# Designing a minibinder for a chagasin domain protein

The target is a proteinase inhibitor I42 chagasin domain-containing protein from Flavobacteriaceae.

Target sequence: MLSIGLVTIGCGRPITKNDNGRIIELSEDDVFTIKLKEPVQSEYEWSIVSKNNHIKLTEPIIRNDTDISTEFTFEFKTVGTGEDFLKLVYTNGPFIKDSFELRVIVGTIGRIEANER

Starting binder: DEDEEEAENVNYRDPLIRSHFYKNLGQWYAKTGDQKKFIKAIGNVLRGVAKSEKLAKEYKERVKKFVEENPGDLEAIMAEVKRTVDEAIAAN

A model of the two together, with the target as the first chain:
């Protein structure tokens, strides 16, 4: 059965690199955030390489630089029931330095909320 | 030299990753013509999919020779890159 604990644990907190390869389960019209922290490297960017039908960015990718790190923030909203395989890559031109993947399952609102109880 | 950049958690056996790589590589090479970095980027992928470092280097040299023999023929070059990577994956 799917990782019910991921839905419970993922509520409210950002998804990070530690969640790479995990499965999350959300309701329709739900939101989630991915935050990917990197060493300061002005040339590399995180971007989406997957084609997704059940999650959408709600705003442009946010890049926040500090003296010692760069953090990329992705804000997503779920749309319609179904399953998406989200894949992100950290690239500079043809060079890929890292990747991130997340399986996202979007269920109906009533069923997900009932299970959280 | 050839291992200046370290890739982490990149699964080049994933077709989505490769498709994105080929698109970016082709567009980038068309703009820059930088053969040295072109071959380096392909070498990184080959190290990620070939059975051994020795085989990865042999495939990389095959691509390099093809590029030298077919200058300016981007379509043929990219087809050879894809064919070589596919061969490396299948042999593993």
């Amino acid at each position: 059965m799917l990782s019910i604990g991921l839905v419970t644990i993922g509520c409210g907190r950002p998804i990070t690199k530690n969640d790479n390869g995990r499965i999350i389960e959300l309701s329709e019209d739900d939101v989630f955030t991915i935050k990917l922290k990197e060493p300061v490297q002005s040339e590399y960017e995180w971007s989406i390489v997957s084609k997704n039908n059940h999650i959408k960015l709600t705003e442009p990718i946010i890049r926040n630089d500090t003296d010692i790190s760069t953090e990329f923030t992705f804000e997503f909203k779920t749309v319609g029931t179904g399953e998406d395989f989200l894949k992100l890559v950290y690239t500079n031109g043809p060079f890929i330095k890292d990747s991130f993947e997340l399986r996202v399952i979007v269920g109906t609102i009533g069923r997900i909320e009932a299970n959280e109880r | 030299d050839e291992d200046e950049e370290e890739a982490e958690n990149v699964n080049y056996r994933d077709p989505l990753i490769r498709s994105h790589f080929y698109k970016n590589l082709g567009q980038w090479y068309a703009k820059t013509g930088d053969q040295k970095k072109f071959i380096k980027a392909i070498g990184n992928v080959l190290r990620g999919v070939a059975k051994s470092e020795k085989l990865a280097k042999e495939y990389k040299e095959r691509v390099k020779k093809f590029v030298e023999e077919n200058p300016g023929d981007l379509e043929a070059i990219m087809a050879e890159v894809k064919r070589t990577v596919d061969e490396a994956i299948a042999a593993n």

All structures and binding outcomes here are computed, and none has been checked by experiment.

## The N-terminal loop and the target's strands

The first variant combines the binder swaps D14W, N24Q and A41Y, and scores far below its parent, the starting design. In the parent, loop residue D14 forms a salt bridge with target K87, N24 in helix 1 grazes target G93, and A41 in helix 2 rests against target P94 and F95. The variant has no reliable pose. The lost charge pair or the added bulk could each be responsible.

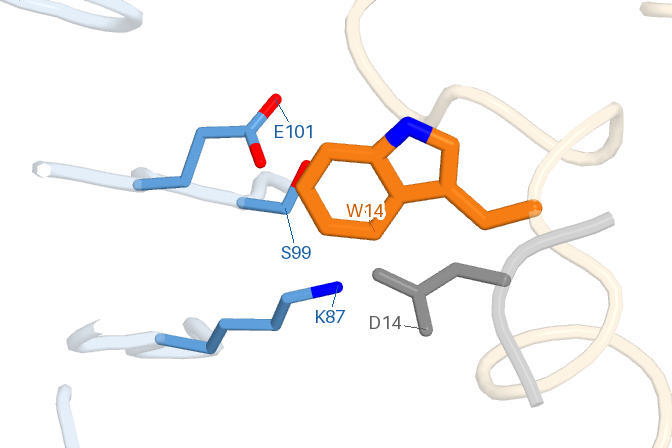
D14W near target K87, S99 and E101, with the old side chain gray, the new one orange and target residues blue. Only one of the repeated predictions is pictured each time, with dashes for its possible hydrogen bonds; a bond that most other predictions lack is treated as absent in the text.

V10T is predicted to bind worse. Valine in this loop packs against target I96 and D98, whereas threonine keeps only I96. The two are similar in shape, so trading a methyl for a hydroxyl probably weakens a nonpolar contact.

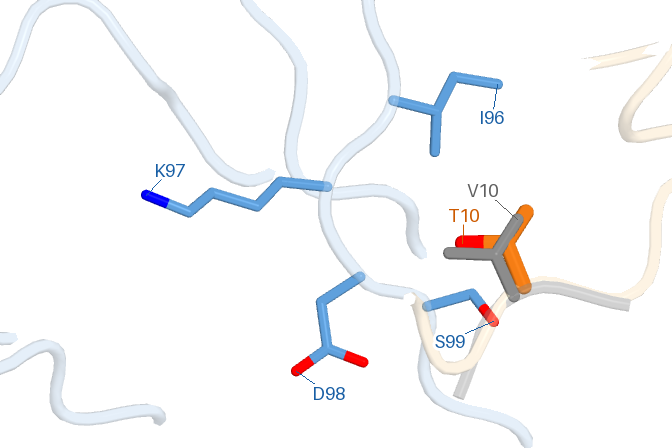
V10T beside target I96, K97, D98 and S99.

Together, E8D, D14N and I17L score far below the parent. D8 keeps the backbone hydrogen bond to target K97 and no longer crowds the like charge of target D98. Position 17 in helix 1 shifts from brushing target V49, V89 and I96 to packing on K87. Neutral N14 loses the salt bridge to K87, a plausible cause, though the swap is not isolated.

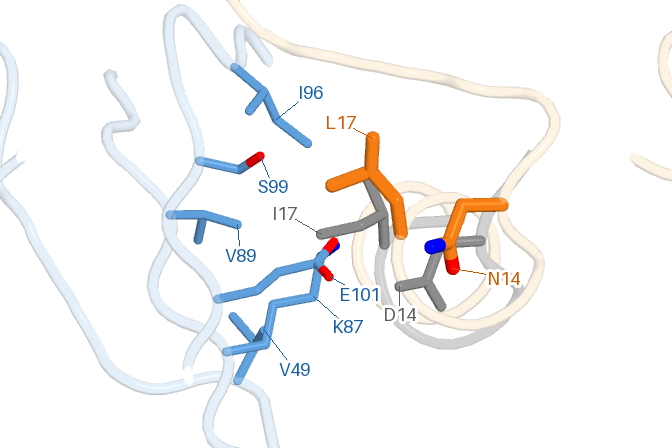
I17L and D14N with target V49, K87, V89, I96 and E101.

## Helix 1 and the loop at target P94

S19E leaves predicted binding about the same. Neither side chain has a lasting target contact at this helix 1 position. Elsewhere, binder L16 gains packing on target S50 and binder Y12 loses its hydrogen bond to the backbone of target I96. The starting design remains the parent.

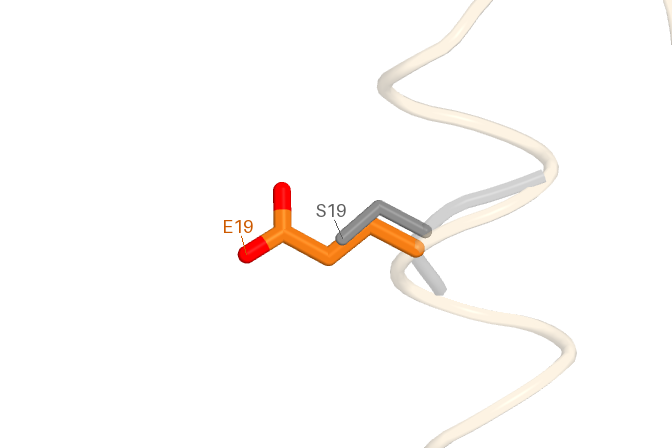
S19E, with no target residue close enough to draw.

Pairing S19E with W28F gives a variant that scores above the parent, and both swaps are carried forward. Both rings at position 28 pack on target P94, while binder N24 now packs on target G93 and hydrogen-bonds to its backbone. Since S19E alone changes little, W28F is the likelier contributor. Its smaller ring may let helix 1 settle closer to the loop.

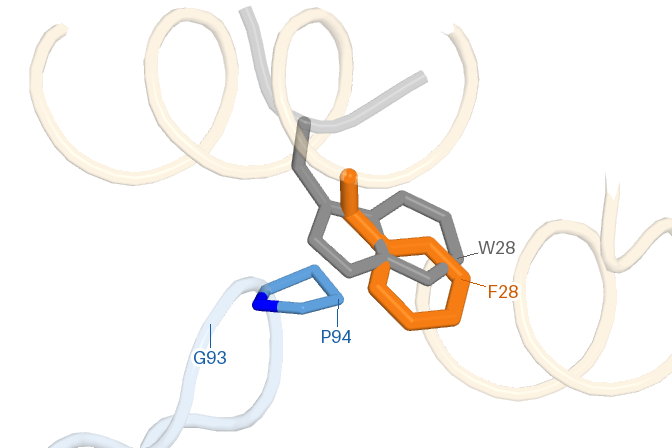
W28F beside target G93 and P94.

N24E scores level with the new parent and is not kept. Glutamate loses the hydrogen bond to target G93 but packs on both G93 and P94. Either the added packing compensates or the bond is worth little.

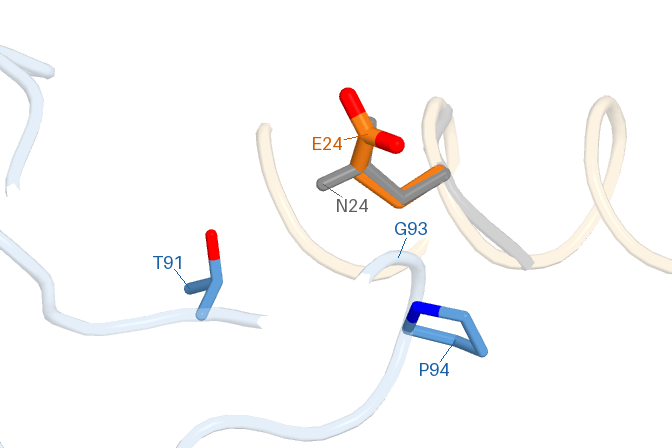
N24E near target T91, G93 and P94.

A variant with V10L, F21Y and A41K is predicted to bind far worse. In the parent, V10 lies on target I96 and D98, F21 in helix 1 on P94, and A41 on P94 and F95. All three swaps enlarge a contacting side chain, and no dependable pose emerges to show which matters.

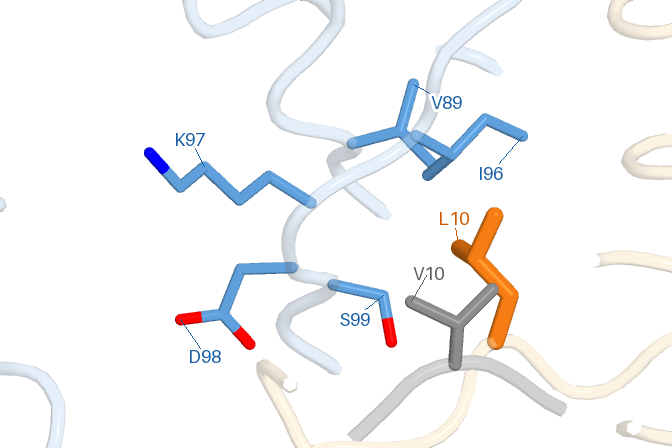
V10L near target V89, I96 and D98, with the variant laid onto the parent's pose.

L16R scores below the parent. Leucine in helix 1 only skims target V49 and S50, and arginine packs on S50, so contacts alone do not explain the drop. A positive charge may be unwelcome near target K51 and K87.

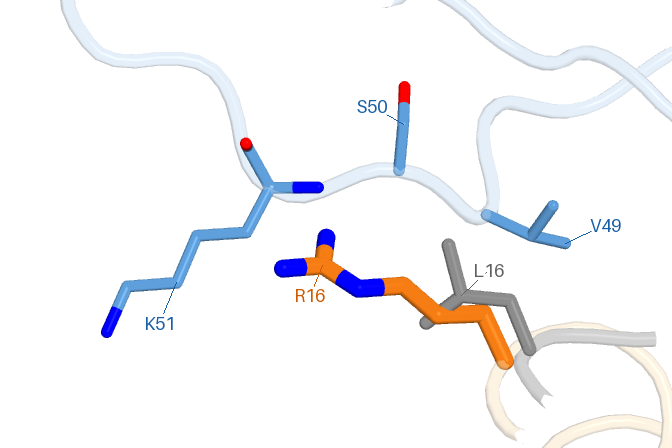
L16R beside target V49, S50 and K51.

With F21L and N24H, predicted binding is far worse. Position 21 leaves target P94 for I96, and H24 still packs on target G93 but loses the hydrogen bond. N24E gives up that bond at little cost, which casts suspicion on the loss of the aromatic ring against proline. A poor fit of histidine remains possible.

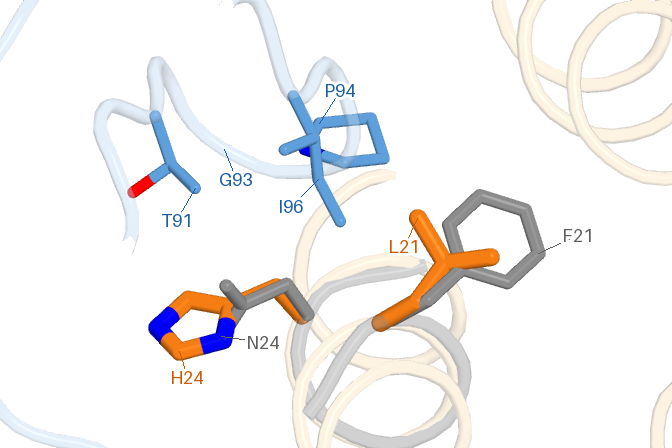
N24H and F21L with target T91, G93, P94 and I96.

The combination E4V, N9V and F28M scores about the same as the parent, which stays in place. Loop position 4 has no steady target contact either way, V9 loses a hydrogen bond to target S99, and M28 still packs on target P94. Binder N24 trades its hydrogen bond for packing on P94. Position 28 apparently need not be aromatic, although these swaps could offset one another.

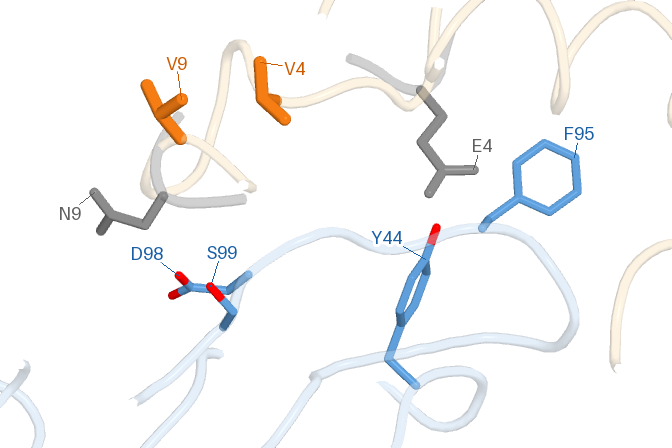
N9V and E4V with target Y44, F95, D98 and S99.

## The surface around target F95, I96 and K97

On its own, A41K scores far below the parent. Alanine tucks against target P94 and F95, and with lysine there is no trustworthy pose. This swap is enough to account for the result with V10L and F21Y. As the variant containing A41Y also loses its pose, the site probably has room only for a small side chain.

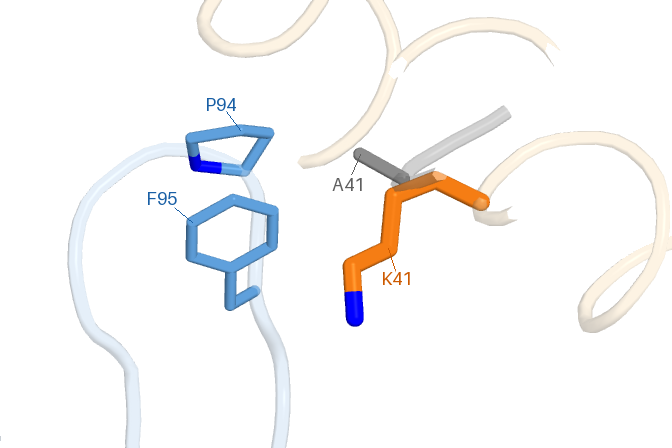
A41K against target P94 and F95.

A7W is predicted to bind worse. Alanine in the N-terminal loop lightly touches target I96 and K97, and tryptophan merely grazes I96. Binder E6 and Y12 gain packing on target K97 and I96, respectively. The large ring seems to find no pocket, but the contacts give no clear reason for the decline.

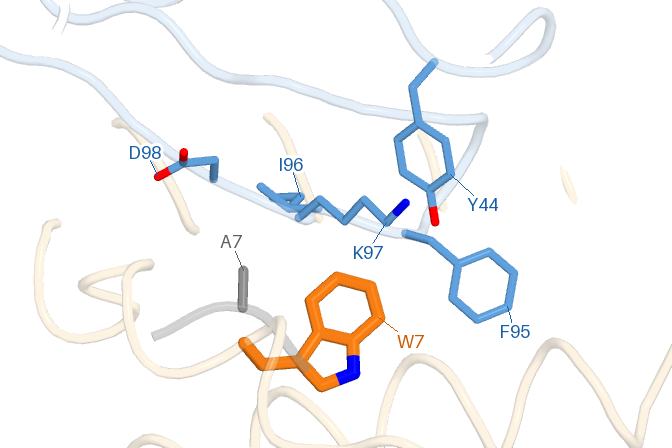
A7W near target Y44, F95, I96 and K97.

V45Y is predicted to bind better and becomes the parent. Valine in helix 2 makes no steady target contact, whereas tyrosine reaches target I96. Binder F21 now packs on I96 too. The longer side chain likely fills a gap and helps enclose this hydrophobic residue.

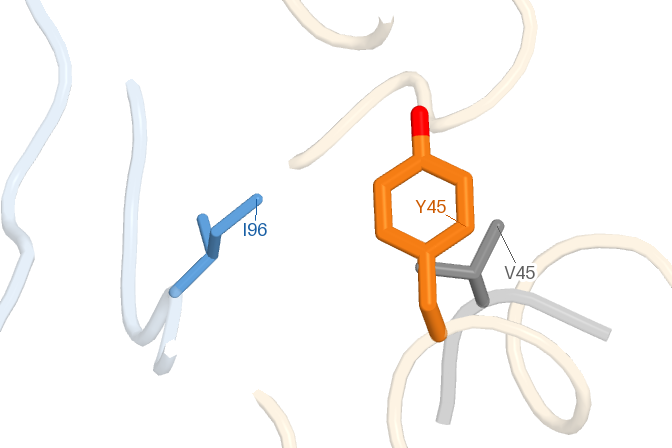
V45Y with target I96.

## Helix 1 and the flanking loops

L16D makes little difference to predicted binding and is not adopted. Leucine packs on target S50 in this parent, while aspartate packs on V49 and K87 and forms a salt bridge with K87. Binder N9 and N11 also gain backbone hydrogen bonds along target D98 and S99. The cost of stripping water from the charges may cancel these gains.

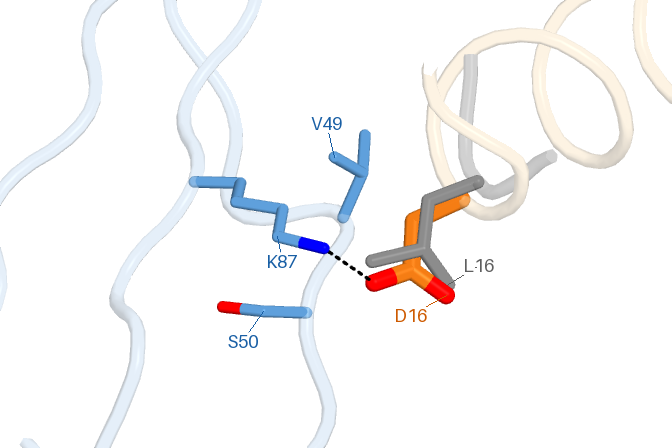
L16D with target V49, S50 and K87.

Combined as E6P, L16D and K51A, the next swaps score above the parent, and all three are kept. D16 again pairs with target K87, and binder I17 gains packing on target V89. Binder loop positions 6 and 51 have no steady target contact before or after. Because L16D alone is neutral, the gain seems to need at least one of the other swaps. Proline might stiffen the loop, but the contacts cannot settle this.

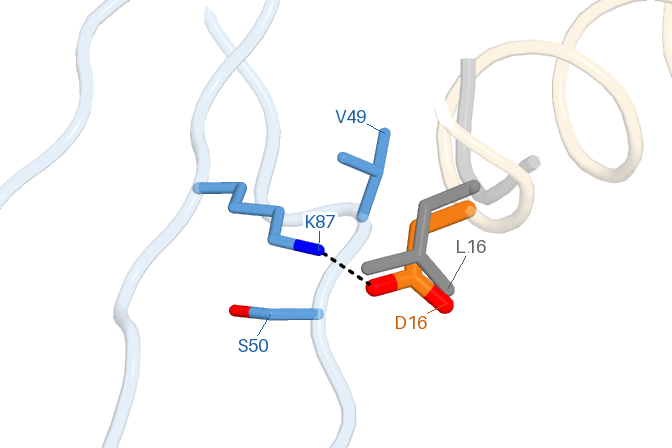
L16D in the combined variant, beside target V49, S50 and K87.

A7W with L25Y scores far below this parent. Position 7 still packs on target K97, and position 25 in helix 1 on target P94. Binder N11 gains hydrogen bonds to target S99 and E101, but binder D16, F21 and N24 lose their packing on target V49, P94 and G93, respectively. That pattern suggests helix 1 is displaced. A7W is already unfavorable alone, so the share due to L25Y is uncertain.

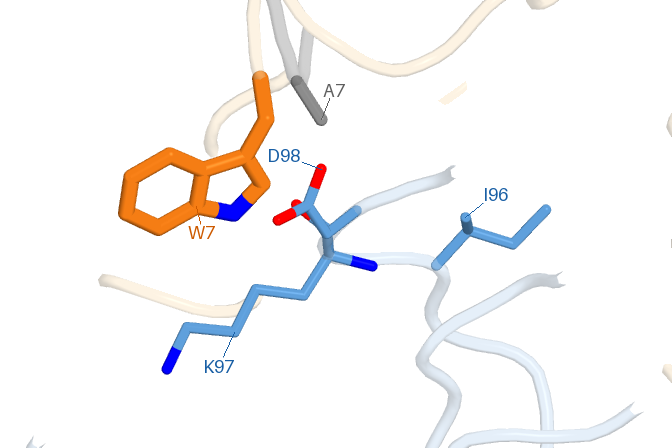
A7W near target I96, K97 and D98.

## What this target wants

The best design carries E6P, L16D, S19E, W28F, V45Y and K51A. It is predicted to bind far better than the starting design, with a confidently modelled interface.

Final binder: DEDEEPAENVNYRDPDIREHFYKNLGQFYAKTGDQKKFIKAIGNYLRGVAASEKLAKEYKERVKKFVEENPGDLEAIMAEVKRTVDEAIAAN

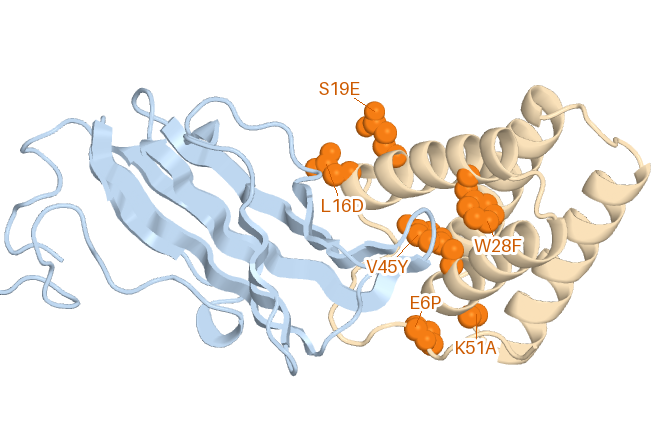
The final complex, with the target pale blue, the binder pale orange and side chains that differ from the start as orange spheres.

The predictions favor close nonpolar packing around target P94, F95 and I96. Binder F21, L25 and F28 cover the proline, with phenylalanine apparently preferable to tryptophan at 28. Position 41 needs to stay small beside P94 and F95. At I96, the models favor a long aromatic side chain at binder position 45 and valine over threonine at 10.

Near target K87, the predictions lean toward acidic side chains: D14 is worth keeping, and D16 is compatible though not a gain by itself. Binder I17 and H20 complete the contact with target V49, V89 and T91. The hydrogen bonds from binder N9 and N24 appear more dispensable.

The swaps to avoid are lysine and probably other large residues at binder position 41, arginine at 16 and tryptophan at 7. Replacing F21 or enlarging L25 also looks risky, though those swaps appear only in combinations. In these models, added bulk helps where it reaches an available hydrophobic surface, and extra contacts alone do not ensure better binding.